User: The target is the cytoplasmic chaperone TorD from Enterobacterales, possibly one domain of it: MGKPMTTELSALKEAIALAGSQSELARRISKLTCTNVKQQQVWNWVNRSQKTPSKHVIAIESVTGVSRSKLRPDLYPS

The starting antibody Fv, numbered sequentially along each chain (H: and L:, with target residues unprefixed), is: VH: EVQLAESGGGLVQPGGSLRLSCAASGFTFSKYDMHWVRQVTGNGLEWVSTITDDGSAYYSDSVKGRFTVSRENAKNALFLQINGLRAGDTAVYYCARDQGLAYSALDLWGRGTLVTVSS VL: DIQMTQSPSSLSASLGDRVTITCRASQTVYTGLNWYQQKPGKAPKLLIYGASKLQIGVPSRFSGSGSGTDFTLTISSLQPEDFATYYCQQRGIGFKSTFGQGTRLEIK

Modelled complex:
């Protein structure tokens, strides 16, 4: 990265690292929520939205341990 | 009631093979990633292998090419085929459950099965 | 591969003492570090996951702290049943997990 990273994006990248990869994060979210999240969606969160989508914040906290207030402080103030 | 039980250990000559089994009960086995971890007597723990709930397998460098992990979800069973055994493979082998949430912590362990590679 | 180094290798302590055991990773593991207790002849038992989260059924005298590369397990008031060997484990990037070499705790 050649520019400063937002707190939300940094937390999302930490979650991806703790899961092991974007593909593995997608697999764990899908398993927890009984849905079909794909690696490409995780890529879009990082590269387009640059934050965790609100509907997946709780699942990502559950599978990675990265707190909801770090992932989306606008939705979950500490 | 919630438990893992390993079997299939024993005495084997160098170069030999064994098939270790792990029977799961009291939980929905098919929802969990599973691991094999071994321990040489008097020494520390060494991760050996992981198999995901959908069957993707991962191995430590020390066993890659010689060991094969598999599972039969319909039978609540985990397996480790251990080939080309060496003296350094002598250990107690544990199966362990990944808690399926954060950090891949191993929240349930079997009692272990001893593999001894004779000299 | 990520190497995990525990300190000390062994220690002796008196009942009621505060005991600390450290674990250092060769590169960041964020909070992806777990602690286990193993008594002789028994399988390991999960104590702490995610660096600091207490496993259900584990006494509150056990606590964990740290992130990144440096982690600590603390027993606030040592009890006779705490005689055991303690291991840290990192959940490795790419599924390659590693354990520390262990710390043997002996009670005087």
């Amino acid at each position: 990265m050649g520019k400063p990273m937002t707190t939300e994006l940094s937390a999302l990248k930490e979650a991806i690292a703790l899961a092991g990869s974007q593909s593995e994060l997608a697999r764990r979210i899908s398993k927890l929520t009984c849905t079909n999240v794909k690696q490409q969606q995780v890529w879009n969160w990082v590269n387009r939205s640059q934050k965790t989508p609100s509907k997946h914040v709780i699942a990502i906290e559950s599978v990675t341990g990265v707190s909801r207030s770090k992932l989306r402080p606008d939705l979950y103030p500490s | 009631e919630v438990q893992l039980a390993e079997s299939g250990g024993g005495l084997v000559q160098p170069g030999g093979s064994l098939r270790l089994s792990c029977a799961a009960s009291g939980f929905t086995f098919s929802k969990y990633d599973m691991h094999w971890v071994r321990q040489v007597t008097g020494n520390g723990l060494e991760w050996v292998s992981t198999i995901t709930d959908d069957g993707s397998a991962y191995y430590s460098d020390s066993v890659k090419g010689r060991f094969t992990v598999s599972r039969e979800n319909a039978k609540n069973a985990l397996f480790l085929q251990i080939n080309g055994l060496r003296a350094g493979d002598t250990a107690v082998y544990y199966c362990a459950r990944d808690q399926g949430l954060a950090y891949s912590a191993l929240d349930l362990w079997g009692r272990g099965t001893l593999v001894t590679v004779s000299s | 591969d990520i190497q995990m180094t525990q300190s000390p290798s062994s220690l002796s302590a008196s009942l009621g003492d505060r005991v600390t055991i450290t674990c250092r990773a060769s590169q960041t593991v964020y909070t992806g570090l777990n602690w286990y207790q193993q008594k002789p002849g028994k399988a390991p038992k999960l104590l702490i996951y995610g660096a600091s989260k207490l496993q259900i059924g584990v006494p509150s005298r056990f606590s964990g702290s740290g992130s990144g590369t440096d982690f600590t397990l603390t027993i606030s008031s040592l009890q006779p049943e705490d005689f055991a060997t303690y291991y840290c484990q990192q959940r490795g990037i790419g599924f390659k997990s590693t354990f520390g070499q262990g710390t043997r705790l002996e009670i005087k």

Reply: All structures and changes in binding here are predictions, not measurements.

User: What does L:Tyr30Gly do? This CDR-L1 tyrosine rests against Glu14, Ala17 and Leu18.

Reply: The predicted effect is negative, and no reliable pose emerges. Glycine has no side chain, so it probably leaves that stretch of helix uncovered.

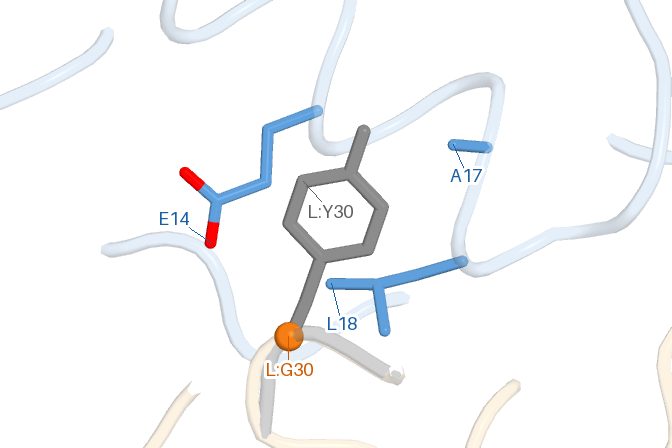
L:Tyr30Gly beside Glu14, Ala17 and Leu18, with the old side chain gray, the new residue orange and the target blue. Dashes in these pictures mark polar contacts in a single prediction; the description keeps to bonds found in a majority of the models.

User: And H:Leu101Asp + H:Tyr103Asn in CDR-H3? The leucine grazes Arg28, Ser62 and Val63; the tyrosine lies on Gly65 and hydrogen-bonds to the Thr64 and Gly65 backbone.

Reply: This design scores below the parent, with an uncertain pose. Two small polar side chains may cover too little surface, though either could be responsible.

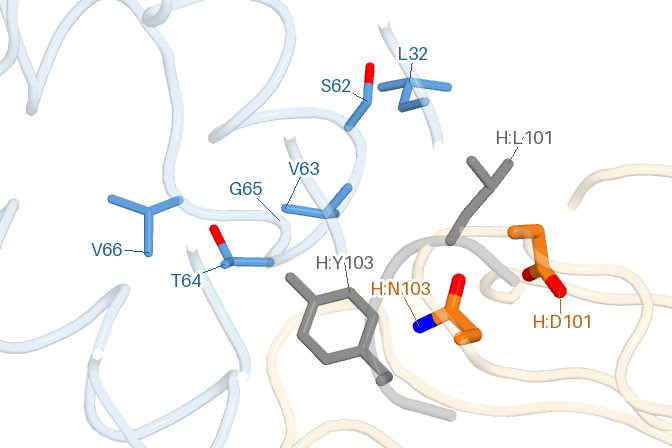
H:Leu101Asp + H:Tyr103Asn near Leu32 and Ser62 through Val66.

User: What about H:Lys31Glu + H:Tyr32Arg in CDR-H1? The lysine makes a backbone hydrogen bond with the target's Lys31, which the tyrosine only brushes.

Reply: The effect is predicted to be negative, without a dependable pose. Glutamate might suit the target's lysine, but the new arginine could repel it.

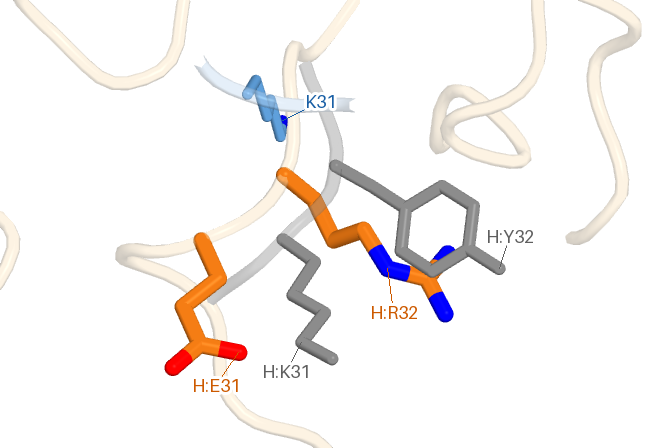
H:Lys31Glu + H:Tyr32Arg with the target's Lys31.

User: How does H:Leu101Arg fare, given that leucine's faint contact with Arg28, Ser62 and Val63?

Reply: It scores above the parent and takes its place. H:Arg101 makes a backbone hydrogen bond with Arg28. Charge attraction cannot explain a pairing of arginines, so the loop may simply sit better.

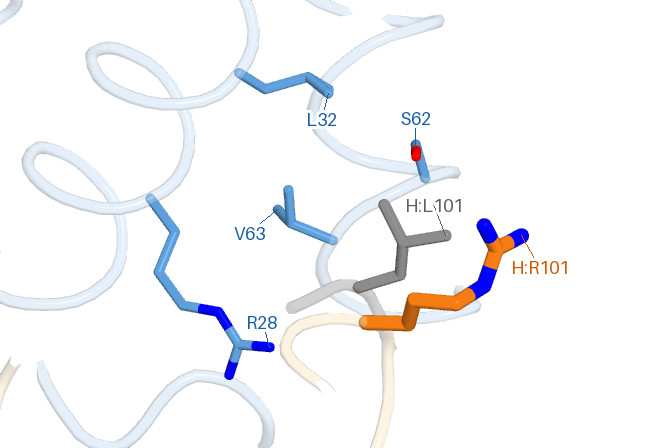
H:Leu101Arg among Arg28, Leu32, Ser62 and Val63.

User: Next is L:Tyr30Glu + L:Ile93Leu. The tyrosine covers Glu14, Ala17 and Leu18, and the CDR-L3 isoleucine meets Ala17.

Reply: The predicted effect is strongly negative, and the binder cannot be placed reliably. Losing the ring again and putting an acid near Glu14 is a plausible cause, though the leucine may contribute.

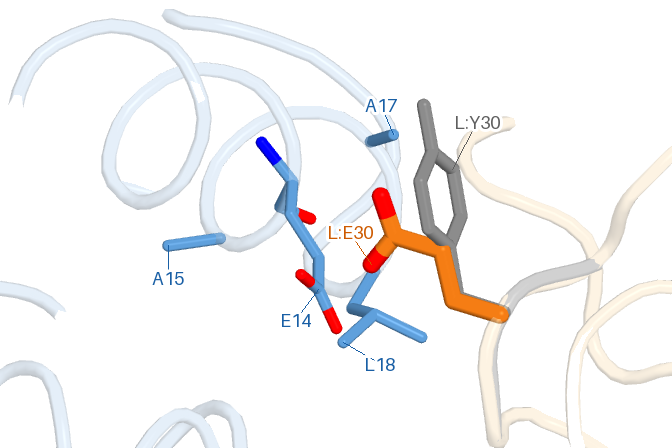
L:Tyr30Glu beside Glu14, Ala15, Ala17 and Leu18.

User: What of H:Tyr103Trp + H:Ser104Ile? The tyrosine sits against Thr64 and Gly65, and the serine hydrogen-bonds to Arg28.

Reply: Together they score below the parent. Tryptophan only skims Leu18 and Val63, while isoleucine makes no lasting contact. The lost packing and hydrogen bond probably outweigh relief of a like-charge approach between L:Arg91 and Arg28.

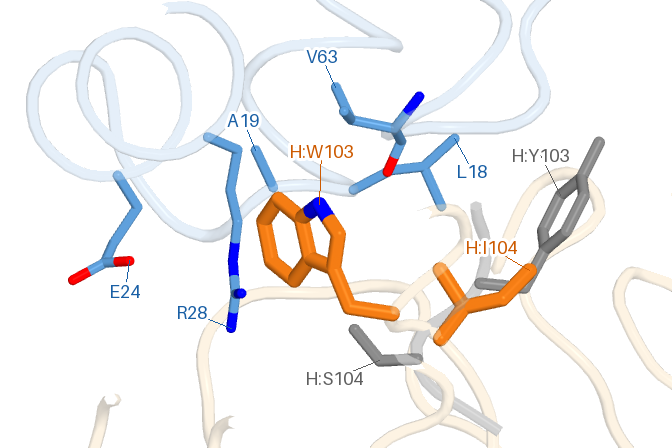
H:Tyr103Trp + H:Ser104Ile with Leu18, Ala19, Glu24, Arg28 and Val63.

User: And H:Ala102Leu, where the CDR-H3 alanine nestles against Thr64?

Reply: That falls far below the parent, with no trustworthy pose. The loop probably lies too close to the target to fit a leucine.

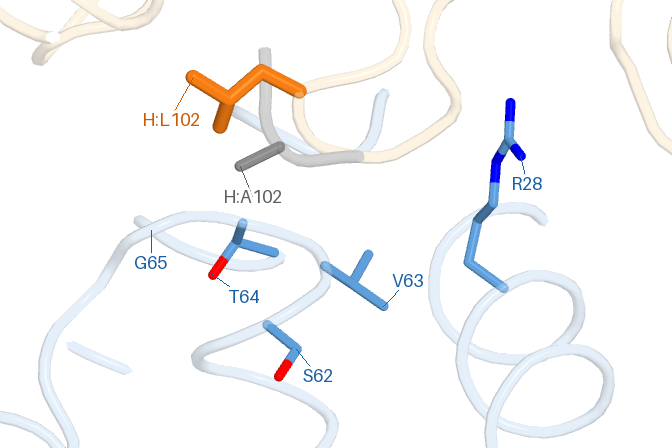
H:Ala102Leu near Arg28 and Ser62 through Gly65.

User: What happens with L:Phe95Glu? This CDR-L3 ring leans on Glu24.

Reply: The predicted effect is neutral, so the parent stays. Glutamate touches and hydrogen-bonds to Ser21, apparently an even trade for the ring's packing.

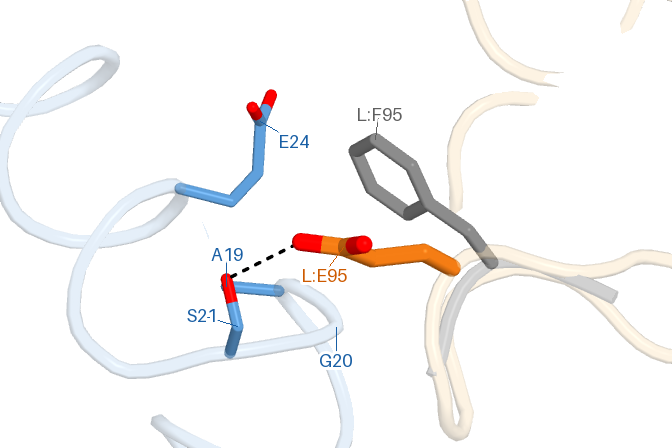
L:Phe95Glu beside Ala19, Gly20, Ser21 and Glu24.

User: How about H:Asp54Asn + L:Gly94Ser? The CDR-H2 aspartate grazes Arg27, and the glycine grazes Gly20.

Reply: The design scores level with the parent, which is kept. Asparagine settles against Arg27, serine brushes Ala17 and Gly20, and L:Arg91 and L:Ile93 gain contact with Leu18. Those gains may be offset as H:Thr52 leaves Arg27 and H:Ser104 loses its bond to Arg28.

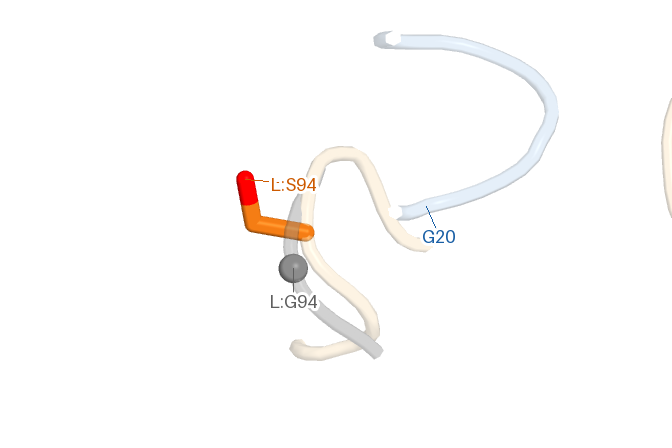
L:Gly94Ser next to Gly20.

User: And L:Thr31Ser, at a CDR-L1 threonine in faint contact with Leu18?

Reply: Here the predicted effect is negative. Serine skims Leu18 and Thr64, and L:Arg91 gains a hydrogen bond to the Leu18 backbone. The contacts do not explain the decline.

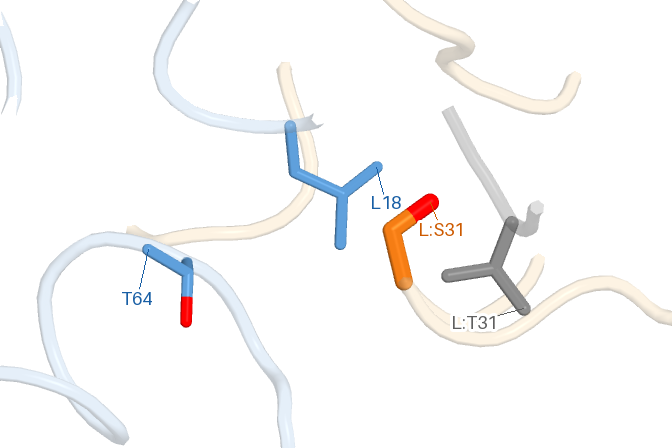
L:Thr31Ser with Leu18 and Thr64.

User: What does H:Asp53Gln + L:Ile93Met do? The CDR-H2 aspartate forms salt bridges with Arg27 and Lys31; the isoleucine rests on Ala17.

Reply: It scores far below the parent, and its pose is unresolved. Neutral glutamine cannot keep those salt bridges, a likely cost, although methionine's share is unknown.

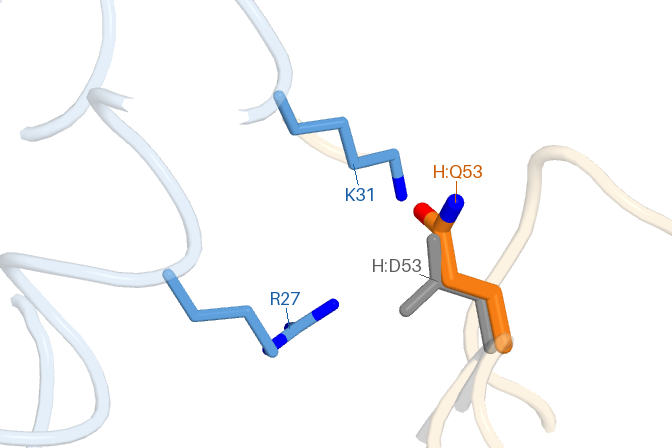
H:Asp53Gln facing the target's Arg27 and Lys31.

User: What about L:Arg91His + L:Phe95Glu? The arginine hydrogen-bonds to the Ala19 backbone and lies near Arg28, while the ring meets Glu24.

Reply: The predicted effect is positive, and both substitutions enter the parent. Histidine just reaches Leu18, glutamate lies against Gly20 and Ser21 and hydrogen-bonds to the latter, and H:Tyr58 gains a hydrogen bond to Glu24. Since L:Phe95Glu alone is neutral, the gain probably comes from removing the positive charge near Arg28, by itself or together with the glutamate.

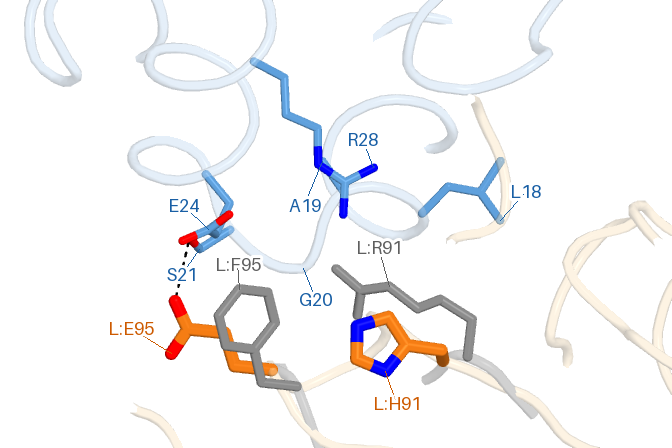
L:Arg91His + L:Phe95Glu with Leu18 through Ser21, Glu24 and Arg28.

User: And H:Lys31Arg + H:Tyr58Arg? The lysine now only brushes the target's Lys31; the CDR-H2 tyrosine touches and hydrogen-bonds to Glu24.

Reply: This pair scores above the parent and is carried forward. H:Arg58 forms a salt bridge with Glu24, and H:Arg31 makes a backbone hydrogen bond with Lys31. Elsewhere, H:Asp33 pairs with Lys31, H:Ala102 meets Val63 and L:Ile93 meets Ala17. Better charge matching is a likely reason, but neither substitution is tested alone.

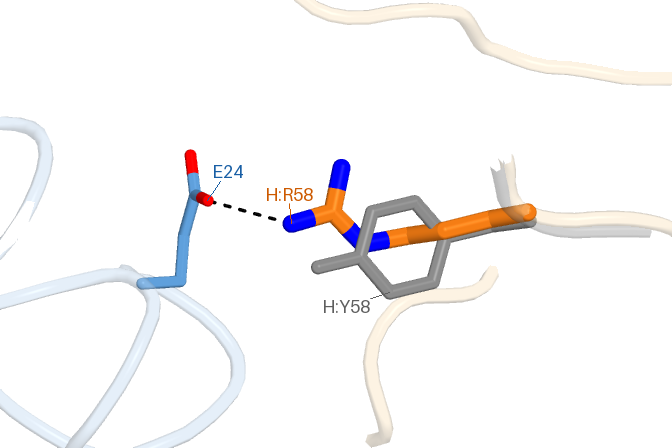
H:Tyr58Arg facing Glu24.

User: How does L:Val29Phe + L:Glu95His do? The CDR-L1 valine grazes Leu18; the glutamate, close to Glu24, lies on Gly20 and hydrogen-bonds to Ser21.

Reply: The prediction is strongly negative, with no settled pose. Phenylalanine may distort the loop bearing L:Tyr30, or histidine may disrupt the Ser21 contact.

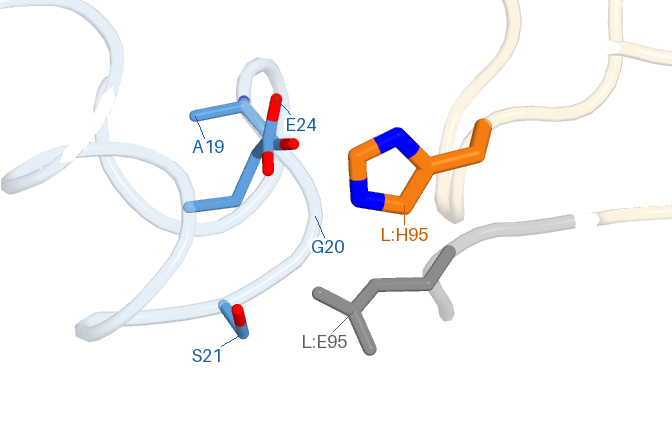
L:Glu95His beside Ala19, Gly20, Ser21 and Glu24.

User: What of H:Tyr103Phe + L:Gly32Arg? The tyrosine covers Gly65, and the CDR-L1 glycine just reaches Leu18.

Reply: They score far below the parent and yield no credible pose. A long, charged side chain may not fit by Leu18, though the missing hydroxyl could also matter.

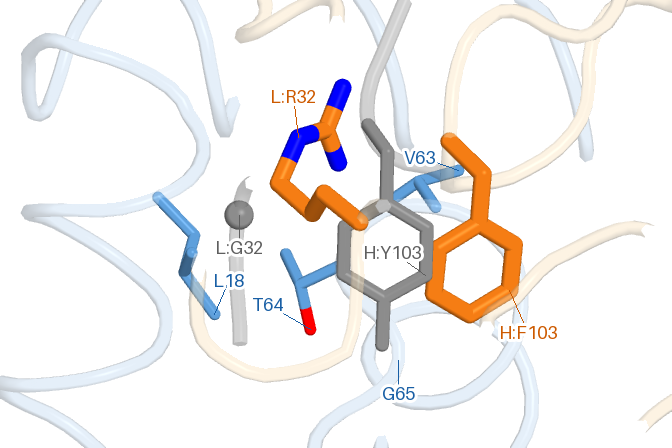
H:Tyr103Phe + L:Gly32Arg with Leu18, Val63, Thr64 and Gly65.

User: And H:Ala102Ile? The alanine now sits against Val63 and Thr64, its backbone hydrogen-bonded to that of Ser62.

Reply: A strongly negative effect is predicted. Isoleucine contacts Val63, Thr64 and Gly65, and H:Tyr103 reaches Leu18, but the Ser62 bond disappears, as does one between the L:Gly92 and Gly20 backbones. As with leucine, bulk here seems to displace the binder.

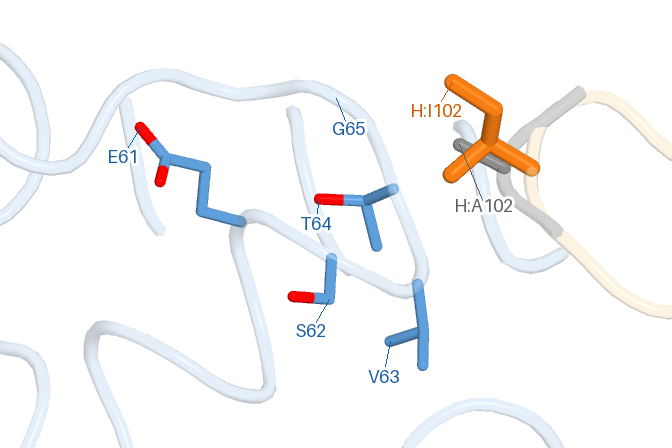
H:Ala102Ile along Glu61 through Gly65.

User: What about L:Ile93Tyr + L:Gly94Ser? The isoleucine rests on Ala17, and the glycine skims Gly20.

Reply: The design lands far below the parent. Tyrosine only brushes Ala17, serine still skims Gly20, H:Ala102 leaves Val63, and L:Gly92 loses its backbone bond to Gly20. L:Gly94Ser appears earlier in a neutral pair, so tyrosine is the likelier cause, though this is not isolated.

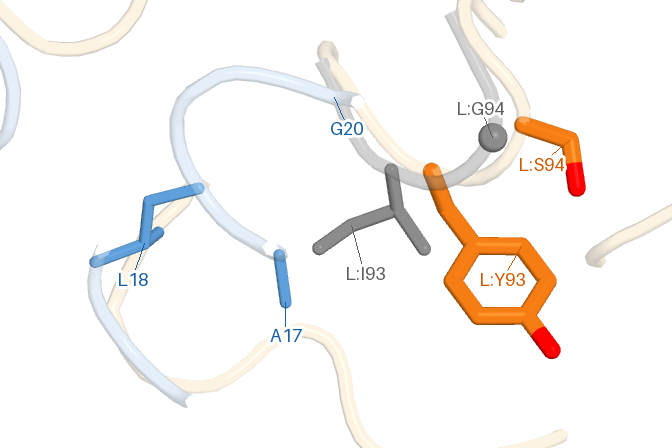
L:Ile93Tyr + L:Gly94Ser near Ala17, Leu18 and Gly20.

User: Which design is best overall, and what does this target want?

Reply: The best carries H:Lys31Arg + H:Tyr58Arg + H:Leu101Arg + L:Arg91His + L:Phe95Glu. It scores far above the start, with a confidently predicted interface: VH: EVQLAESGGGLVQPGGSLRLSCAASGFTFSRYDMHWVRQVTGNGLEWVSTITDDGSARYSDSVKGRFTVSRENAKNALFLQINGLRAGDTAVYYCARDQGRAYSALDLWGRGTLVTVSS VL: DIQMTQSPSSLSASLGDRVTITCRASQTVYTGLNWYQQKPGKAPKLLIYGASKLQIGVPSRFSGSGSGTDFTLTISSLQPEDFATYYCQQHGIGEKSTFGQGTRLEIK

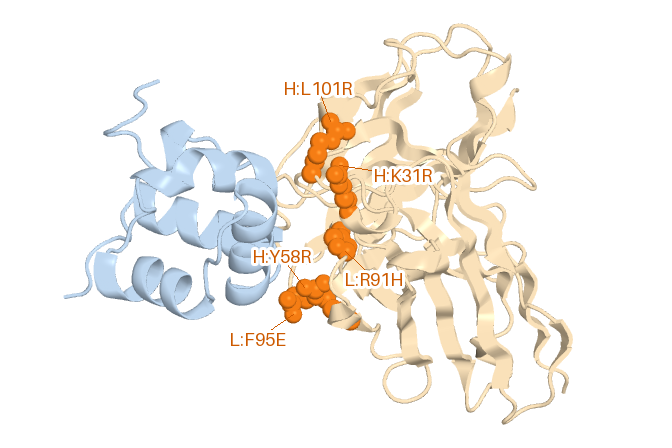
The whole final complex, with the target pale blue, the binder pale orange and side chains that differ from the start as orange spheres.

The predictions favor matched charges along the helix from Glu24 to Lys31: H:Asp33 and H:Asp53 against Arg27 and Lys31, H:Arg58 against Glu24, and the small, polar H:Ser104 bonding to Arg28. They also favor arginine at H:101, although its bond to Arg28 is not evident in the final model.

Around Ser62 through Gly65, they favor the tiny H:Ala102, which permits backbone pairing, beside the H:Tyr103 ring. The helix from Glu14 to Leu18 suits aromatic L:Tyr30 and aliphatic L:Ile93, while the following loop takes hydrogen bonds from the L:Gly92 backbone and L:Glu95.

The clearest things to avoid are bulk at H:102 and losing the ring at L:30. Paired substitutions also argue, less directly, against neutralizing H:Asp53, keeping arginine at L:91, or placing large side chains at L:29 and L:32.